# Editing a nanobody against an acyl carrier protein

The site studied here, on an acyl carrier protein from Arcobacteraceae, posed a problem of mixed chemistry. Aliphatic side chains from helices and loops lay among hydroxyl, amide and acidic groups, so a binder had to cover greasy surface without leaving buried polar atoms unpaired. The structures and binding outcomes described below were all predicted by computation, and none was measured.

Target sequence: MENVDKRVLKVLKSINSIGNFENSNNFLVDGLVDSLDIIRLITLLETEFEISINALDIVPENFDSINSIIKLINSKN

Starting nanobody (VHH) sequence: QVQLQESGGGLVQPGGSLRLSCAASGSVSSIIGIGWYRQPPGKQREWVATILIDGRIEYADSVKGRFAISRDNAKNTVYLQMNDLKPEDTAVYYCNAVTLLDESWGQGTQVTVSS

Computed backbone of the complex, before any changes:
């Protein structure tokens, strides 16, 4: 079992430590992150998972949930 | 809601230059990035360049070294400087804003490169 979901959650909590990311169906609709948070999230994910996230990957549906972020990460390996 | 208005298109000879502008209004604080797309006659729309709110920039391979994207935050305006224009650059150019929840599109501005 990879701990990818826990690693993603840690990154999210470093951005918003009080955010209820694990119970959210859509972080963006629920207001857990703002536009600067998304940029910071991208940088942290690139570092954590040693991936490159391109401008065309940066759409709301890729960053709206833990599962969406995991799918994006997996698409880069 | 974000509204976008393009300007700066026109007719230019091969080797010439144009600067396109994309003025953003409305809920501009929700913008993650602004990009340029183009639709050549009879072809599908294609991505050209993007600038993110943190200043990160990417270009399509076909325009690298000839086009430059930039931003004036005070005017909420993104520019596309197009140099060394070629007939294949002829297209309607659209600006696009990606926000937290959706995308917004401008109406487009025609660029024609012809002798």
């Amino acid at each position: 079992m990879e701990n990818v979901d826990k690693r993603v959650l840690k990154v999210l909590k470093s951005i918003n430590s009080i955010g209820n990311f694990e119970n959210s169906n859509n972080f963006l609709v629920d207001g857990l992150v703002d536009s600067l948070d998304i940029i910071r999230l991208i940088t942290l994910l690139e570092t954590e998972f040693e991936i490159s996230i391109n401008a065309l990957d940066i759409v709301p549906e890729n960053f709206d949930s833990i599962n969406s972020i995991i799918k994006l990460i997996n698409s880069k390996n | 809601q974000v509204q976008l208005q393009e300007s700066g298109g026109g007719l230019v000879q091969p080797g010439g230059s144009l600067r396109l502008s994309c003025a953003a209004s409305g809920s501009v604080s929700s913008i993650i990035g602004i990009g340029w797309y183009r639709q050549p006659p009879g072809k599908q729309r294609e991505w050209v360049a993007t600038i993110l709110i943190d200043g990160r920039i990417e270009y399509a391979d076909s325009v690298k070294g000839r086009f430059a994207i930039s931003r004036d935050n005070a005017k909420n305006t993104v520019y596309l400087q197009m140099n060394d224009l070629k007939p294949e650059d002829t297209a309607v150019y659209y600006c696009n804003a990606v926000t937290l929840l959706d995308e917004s599109w401008g109406q487009g501005t025609q660029v024609t490169v012809s002798s």

Numbering runs sequentially along each chain and follows no antibody scheme. In the starting model, the binder's CDR1 met target Ser35 and Ile38, while CDR3 lay against target Leu28, Val29, Asp34 and Ser35. CDR2 stretched from target Ser35, past Ile39 and Glu46, to Ala55 and Ile58, and framework Trp47 rested on target Leu56. Each round edited the baseline, meaning the best design so far, and was compared with it. All edits refer to binder positions.

## Round 1: S29P

S29P, in CDR1, left predicted binding essentially unchanged. Ser29 had hydrogen-bonded to target Ser35 through its backbone, and proline kept that bond, suggesting that the serine hydroxyl was dispensable. The baseline stayed as it was.

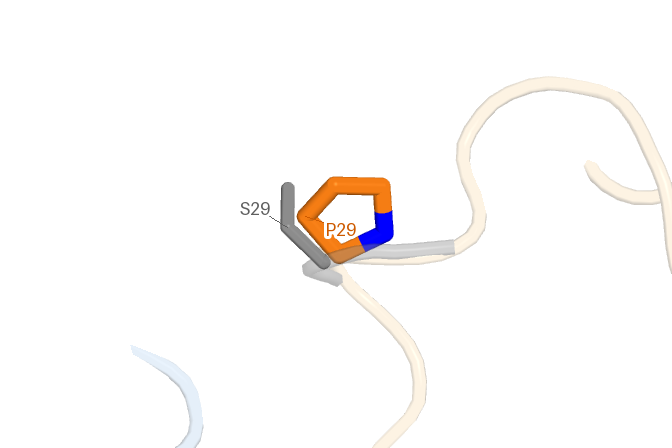
The S29P edit, with the old side chain gray and the new one orange; target residues, blue in these close-ups, are too distant to appear here. In every panel, a dashed line is a polar contact in that particular model; the description keeps to bonds found in a majority of the models.

## Round 2: I53V/R56H

With I53V/R56H in CDR2, predicted affinity fell. Binder Ile53 had packed against target Ser35, Leu36 and Ile39, whereas the shorter valine reached only Ile39. Arg56 had formed a salt bridge with target Glu46, but histidine, shorter and mostly uncharged, found no steady partner. Either loss could have contributed, and the pair was discarded.

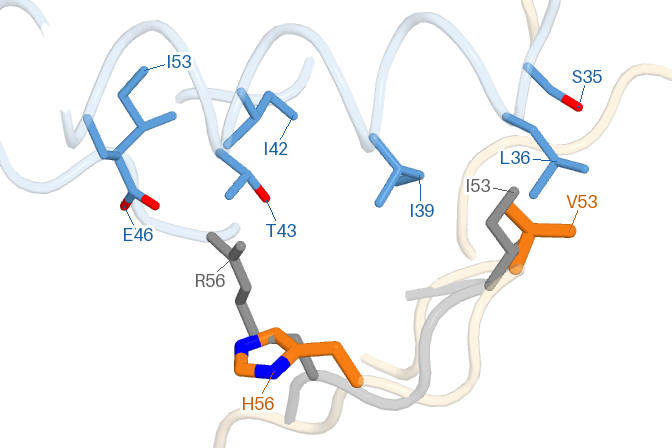
I53V/R56H beside target Ser35, Leu36, Ile39 and Glu46.

## Round 3: S29Y/L52E/L101M

S29Y/L52E/L101M was predicted to destabilize the complex severely and was dropped. No reliable binding arrangement emerged, so the new contacts were unknown. Beforehand, Ser29 had bonded to target Ser35, Leu52 had rested on target Ile39 and Ile58, and Leu101 on target Leu28 and Val29. Placing a carboxylate against two isoleucines was a plausible cost, though the three edits could not be separated.

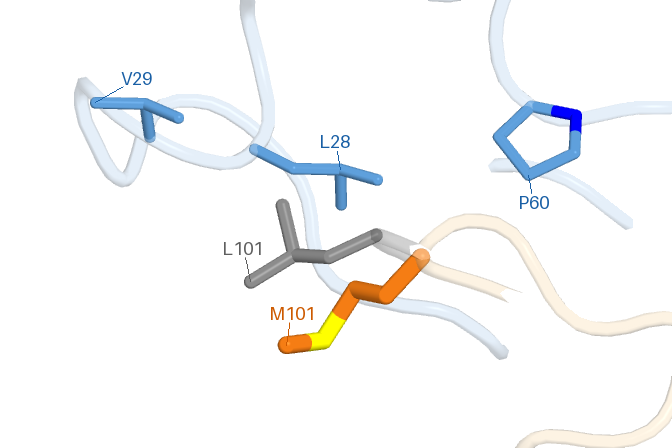
L101M near target Leu28, Val29 and Pro60.

## Round 4: S30V/R56P

S30V/R56P sharply reduced predicted binding and was not kept. Ser30 in CDR1 had only grazed target Ser35, while Arg56 had paired with target Glu46. Proline removed the charge and would also constrain the CDR2 backbone, but the variant's placement was too uncertain to confirm either explanation.

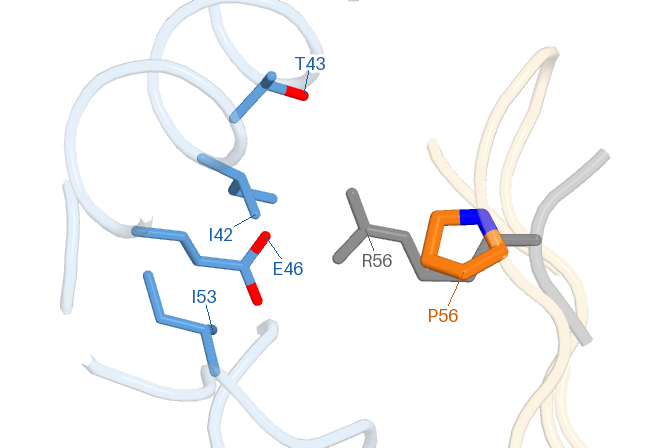
R56P near target Ile42, Thr43 and Glu46.

## Round 5: I32V

After I32V in CDR1, predicted affinity held roughly level, and isoleucine was retained. Both side chains packed against target Ser35 and Ile38. A branched hydrophobic group apparently sufficed here, with isoleucine's extra carbon adding little.

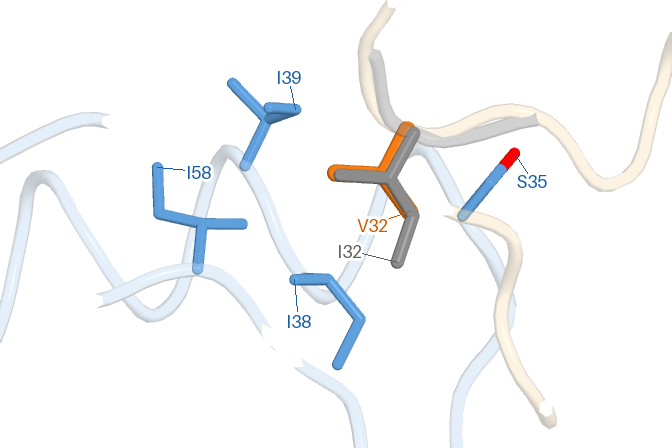
I32V beside target Ser35 and Ile38.

## Round 6: I31V

I31V was expected neither to help nor to hurt appreciably, leaving the baseline in place. Isoleucine and valine alike merely brushed target Ser35, so shortening this CDR1 side chain probably had little to disturb.

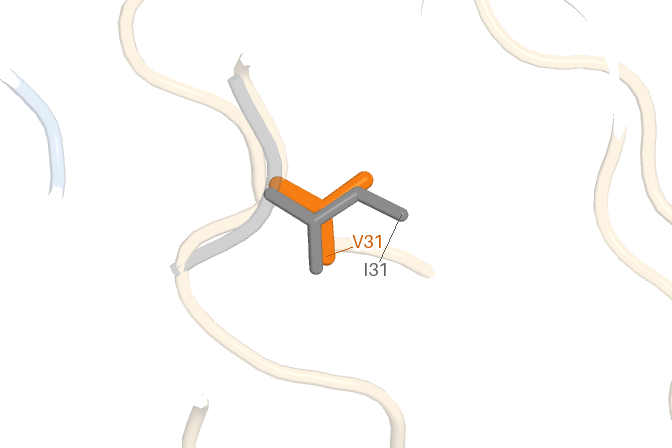
I31V, with no target residue near enough to be drawn.

## Round 7: R56F/E58R/T99Y

Predicted affinity fell steeply with R56F/E58R/T99Y, which was set aside. Phenylalanine could not reproduce the salt bridge from Arg56 to target Glu46. Arginine reversed the charge of Glu58, which had packed against target Asn54 and Ala55 and hydrogen-bonded to the Ala55 backbone. Tyrosine added bulk in CDR3, where Thr99 had scarcely reached target Pro60. The variant had no dependable docking geometry, and no single edit could be blamed.

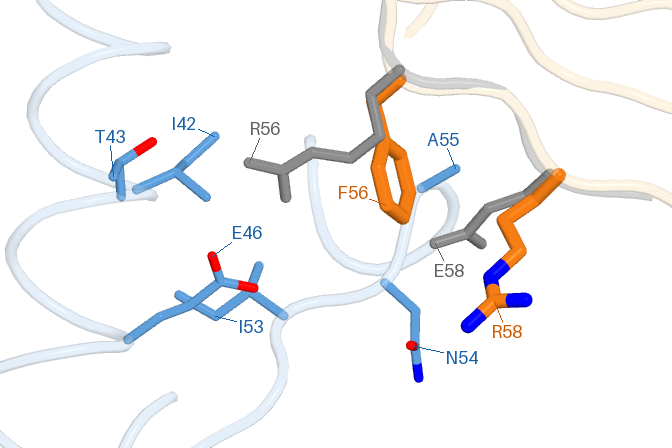
R56F and E58R laid onto the baseline's pose, near target Glu46, Asn54 and Ala55.

## Round 8: S29Q/L100Q

S29Q/L100Q was expected to hurt binding and was not adopted. Gln29 lost the backbone hydrogen bond to target Ser35 and kept only marginal contact. In CDR3, Leu100 had packed against target Asp34 and Ser35; glutamine stayed on Asp34 but exchanged the Ser35 packing for a hydrogen bond to its backbone. That bond may not have repaid the cost of drawing an amide out of water, although the CDR1 loss could equally have mattered.

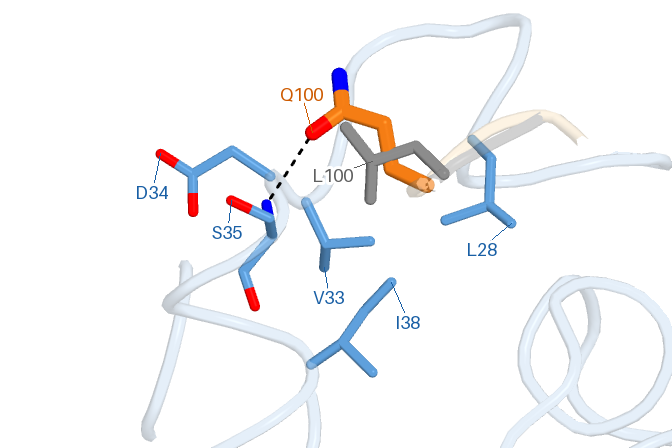
L100Q beside target Asp34 and Ser35.

## Round 9: L52M/R56K

L52M/R56K was predicted to destabilize the complex greatly, and the baseline stood. Methionine preserved the hydrophobicity that Leu52 had offered target Ile39 and Ile58, and lysine preserved the charge that Arg56 had offered target Glu46, yet no credible complex was obtained. Leucine's branched shape, arginine's broad guanidinium group, or both may have been needed.

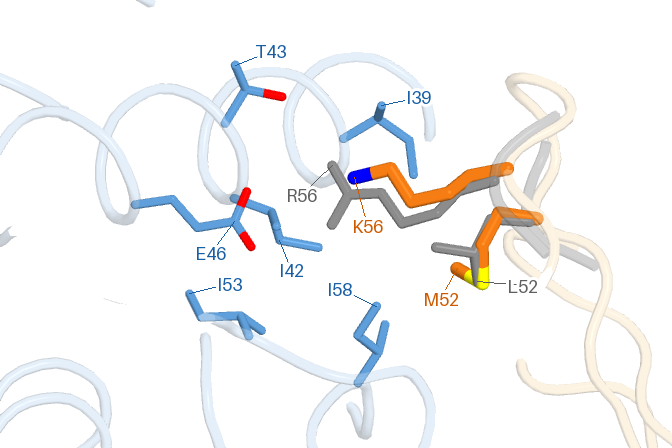
L52M/R56K near target Ile39, Glu46 and Ile58.

## Round 10: R56L

R56L alone caused a large fall in predicted affinity and was rejected. Leucine could not pair with target Glu46, and the nanobody no longer docked convincingly. This isolated position 56 and suggested that it could have contributed to every earlier loss involving Arg56. The salt bridge was probably not the whole explanation, since the histidine variant had also lost it with a milder penalty.

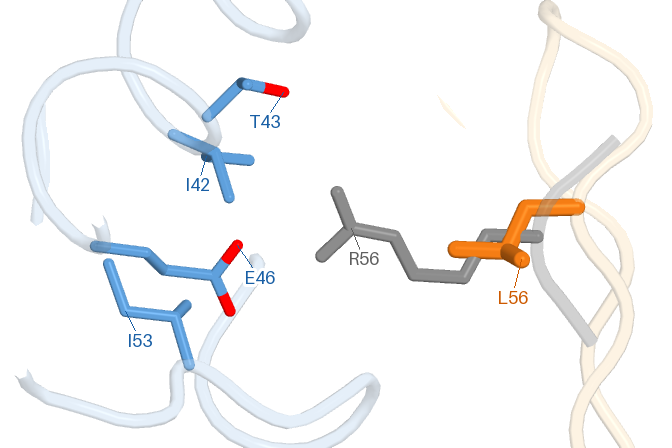
R56L near target Ile42, Thr43 and Glu46.

## Round 11: D54Y

D54Y, in CDR2, greatly reduced predicted binding and was not carried forward. Asp54 had packed against target Ile39, a neighbour that might have suited an aromatic ring, but the tyrosine variant could not be placed reliably. The contacts did not explain this; the ring may have been too bulky, or aspartate may have supported the loop's turn.

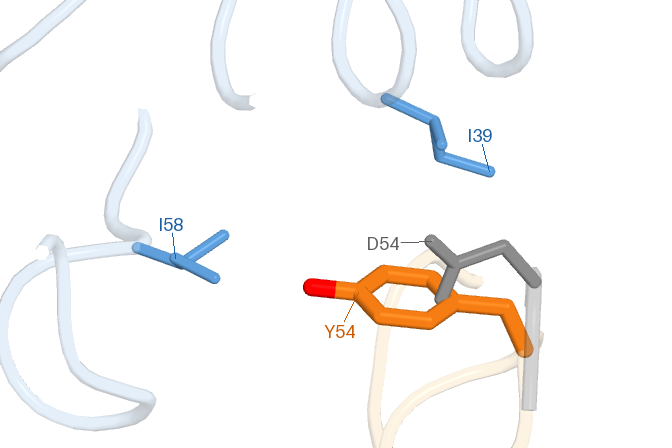
D54Y near target Ile39 and Ile58.

## Round 12: V28I/G33S/L101F

V28I/G33S/L101F improved predicted binding and became the baseline. Positions 28 and 33 in CDR1 had no steady target contact before or after. In CDR3, Leu101 had covered target Leu28 and Val29, whereas phenylalanine packed on Leu28 alone. The flat ring may have fitted that leucine better, or the CDR1 edits may have helped shape their loop, so the credit remained shared.

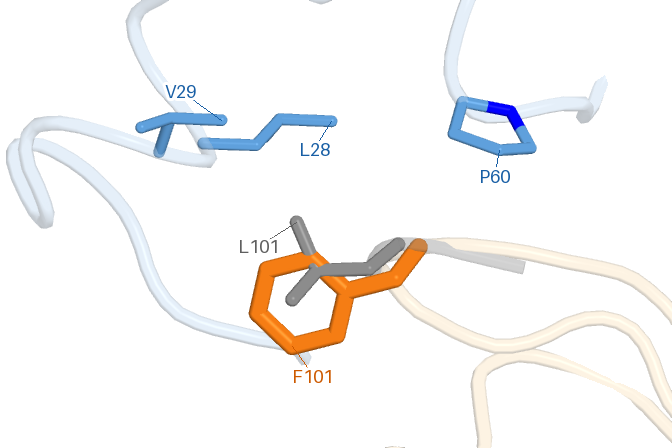
L101F near target Leu28, Val29 and Pro60.

## Round 13: T99V

T99V was expected to hurt binding badly, so threonine stayed. Both residues made only glancing contact with target Pro60, but elsewhere binder Tyr37 lost its packing on target Leu56, and binder Ile53 its packing on target Ser35. Valine matches threonine's shape while lacking its hydroxyl, which suggested that this group helped organize the binding surface. The earlier tyrosine variant had not preserved a small polar side chain here either.

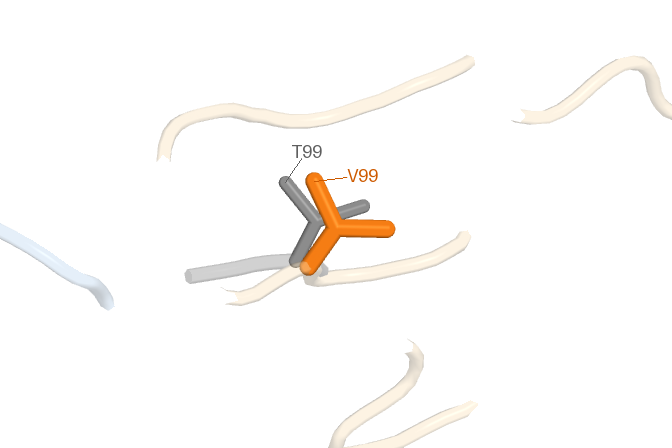
T99V, with no target residue within drawing range.

## Round 14: S30D/I57T

Predicted affinity rose with S30D/I57T, and both edits were carried forward. In the preceding baseline, Ser30 had made a backbone hydrogen bond to target Ser35, whereas aspartate only skimmed that residue. Position 57 in CDR2 had no lasting target contact as either isoleucine or threonine. Both edits added polarity, but the contacts did not account for the gain.

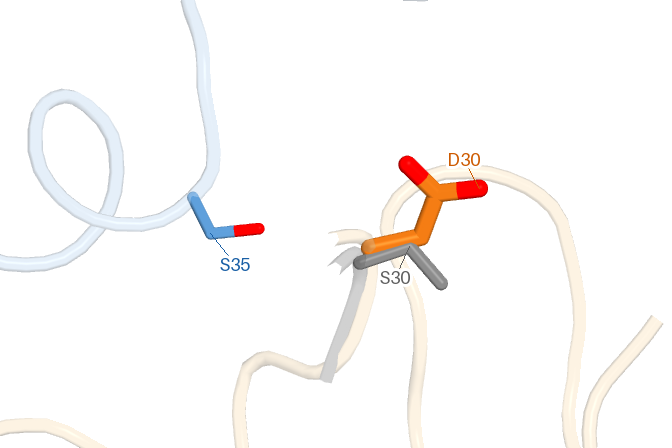
S30D beside target Ser35.

## Round 15: T50G/L52H/L100F

T50G/L52H/L100F strongly reduced predicted binding and was abandoned, with no trustworthy arrangement to inspect. Glycine removed the Thr50 side chain that had rested on target Ala55. Histidine put a polar ring where Leu52 had met target Ile39 and Ile58, and phenylalanine enlarged the residue facing target Asp34 and Ser35. Lost packing and crowding were both possible causes.

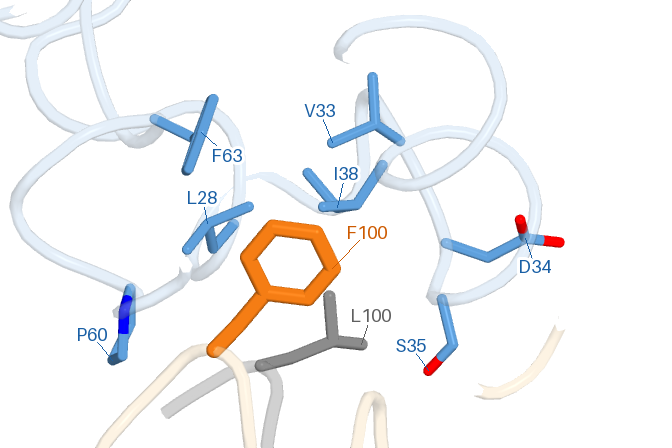
L100F laid onto the baseline's pose, near target Asp34, Ser35 and Ile38.

## Round 16: D102G

D102G, in CDR3, was predicted to stabilize the complex and entered the baseline. Aspartate and glycine each lay at the fringe of target Pro60, so no new contact explained the result. Removing a negative charge near an acidic target may have helped, as may the added backbone freedom next to Phe101.

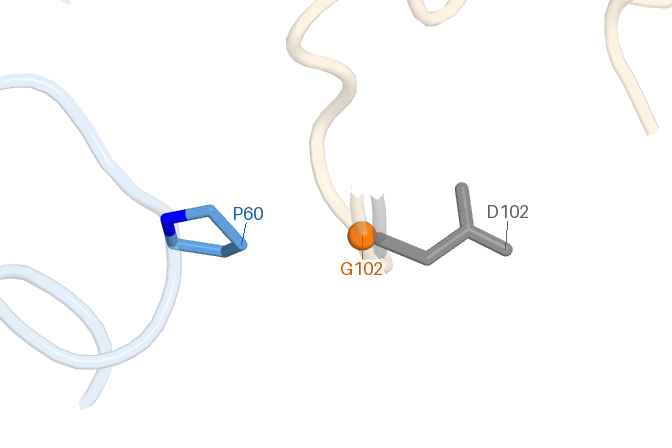
D102G near target Pro60.

## Round 17: F101I

With F101I, predicted affinity fell, and phenylalanine was kept. The ring had packed against target Leu28, while isoleucine lost that contact and only brushed target Pro60. Because leucine had also reached Leu28, hydrophobicity alone seemed insufficient: isoleucine, branching closer to the backbone, probably had the wrong shape.

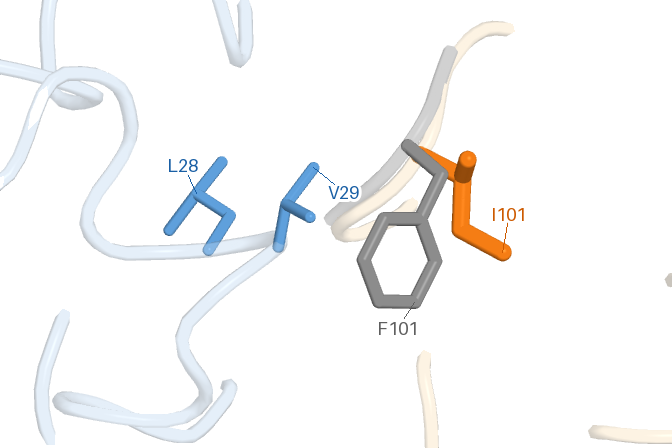
F101I near target Leu28 and Val29.

## Round 18: S29N/I53V

S29N/I53V reduced predicted binding and left the baseline unaltered. Asn29 preserved the backbone hydrogen bond to target Ser35. As in round 2, Val53 held on to target Ile39 but gave up Ser35 and Leu36. This recurring loss made valine the likelier cause, although it was never tested alone.

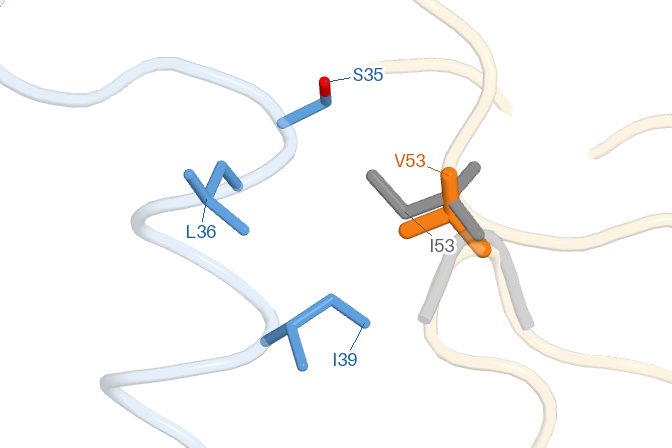
I53V beside target Ser35, Leu36 and Ile39.

## Round 19: L52Y/I53S/T99F

L52Y/I53S/T99F was predicted to destabilize the complex markedly and was not retained. Tyrosine enlarged the residue facing target Ile39 and Ile58, serine removed the hydrophobic cover over target Ser35, Leu36 and Ile39, and phenylalanine replaced the small polar Thr99 near target Pro60. Without a well-defined complex, their effects could not be told apart.

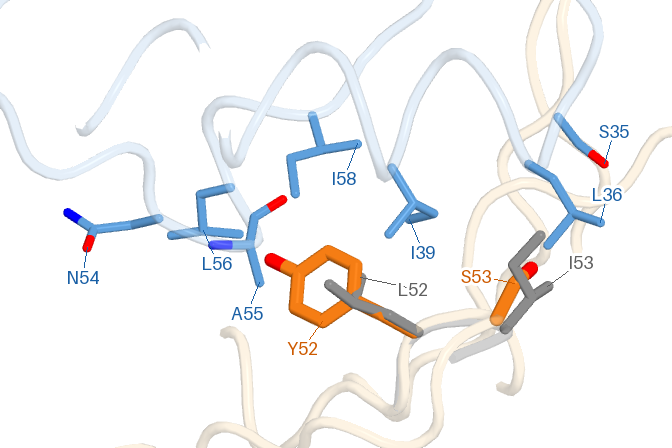
L52Y and I53S laid onto the baseline's pose, near target Leu36, Ile39 and Ile58.

## The resulting design

The best design was the round 16 baseline, V28I/S30D/G33S/I57T/L101F/D102G. Its predicted binding was much improved over the start, and its interface was modelled with confidence. It kept nearly all the original contacts, although position 101 no longer packed on target Val29, and binder Arg56 now also hydrogen-bonded to target Thr43.

Final sequence: QVQLQESGGGLVQPGGSLRLSCAASGSISDIISIGWYRQPPGKQREWVATILIDGRTEYADSVKGRFAISRDNAKNTVYLQMNDLKPEDTAVYYCNAVTLFGESWGQGTQVTVSS

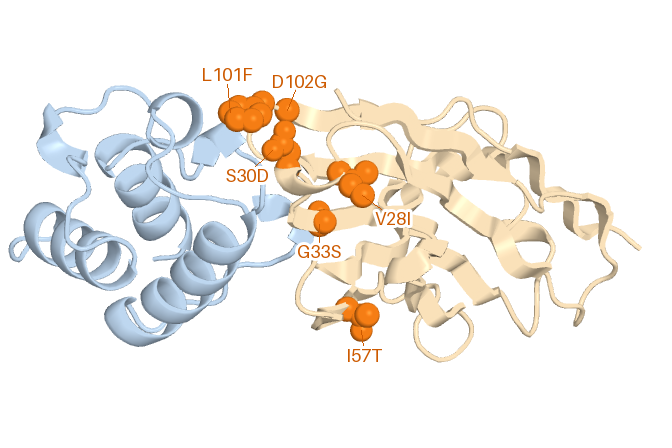
The whole final complex, with the target pale blue, the binder pale orange and the side chains that differ from the start as orange spheres.

## What the target wants from a binder

The predictions favored an intact CDR2. Arg56 supplied a long, positively charged side chain for target Glu46 and Thr43, and Asp54 a compact one beside target Ile39. Branched aliphatic groups at binder Leu52 and Ile53 covered target Leu36, Ile39 and Ile58, though neither position was edited alone. Binder Trp47, Thr50 and Glu58 met the target's Asn54 to Leu56 stretch, but their individual importance was not established.

In CDR3, the models favored small, polar Thr99, leucine at 100 against target Asp34 and Ser35, phenylalanine at 101 against target Leu28, and glycine over aspartate at 102. CDR1 was more forgiving, accepting proline at 29 with its backbone bond to target Ser35 intact, and valine at 31 or 32.

The predictions argued against replacing Arg56, putting tyrosine at 54, removing the Thr99 hydroxyl or placing isoleucine at 101, and less directly against altering Leu52 or shortening binder Ile53. They favored preserving this central fit while exploring its margins, where most of the retained edits lay.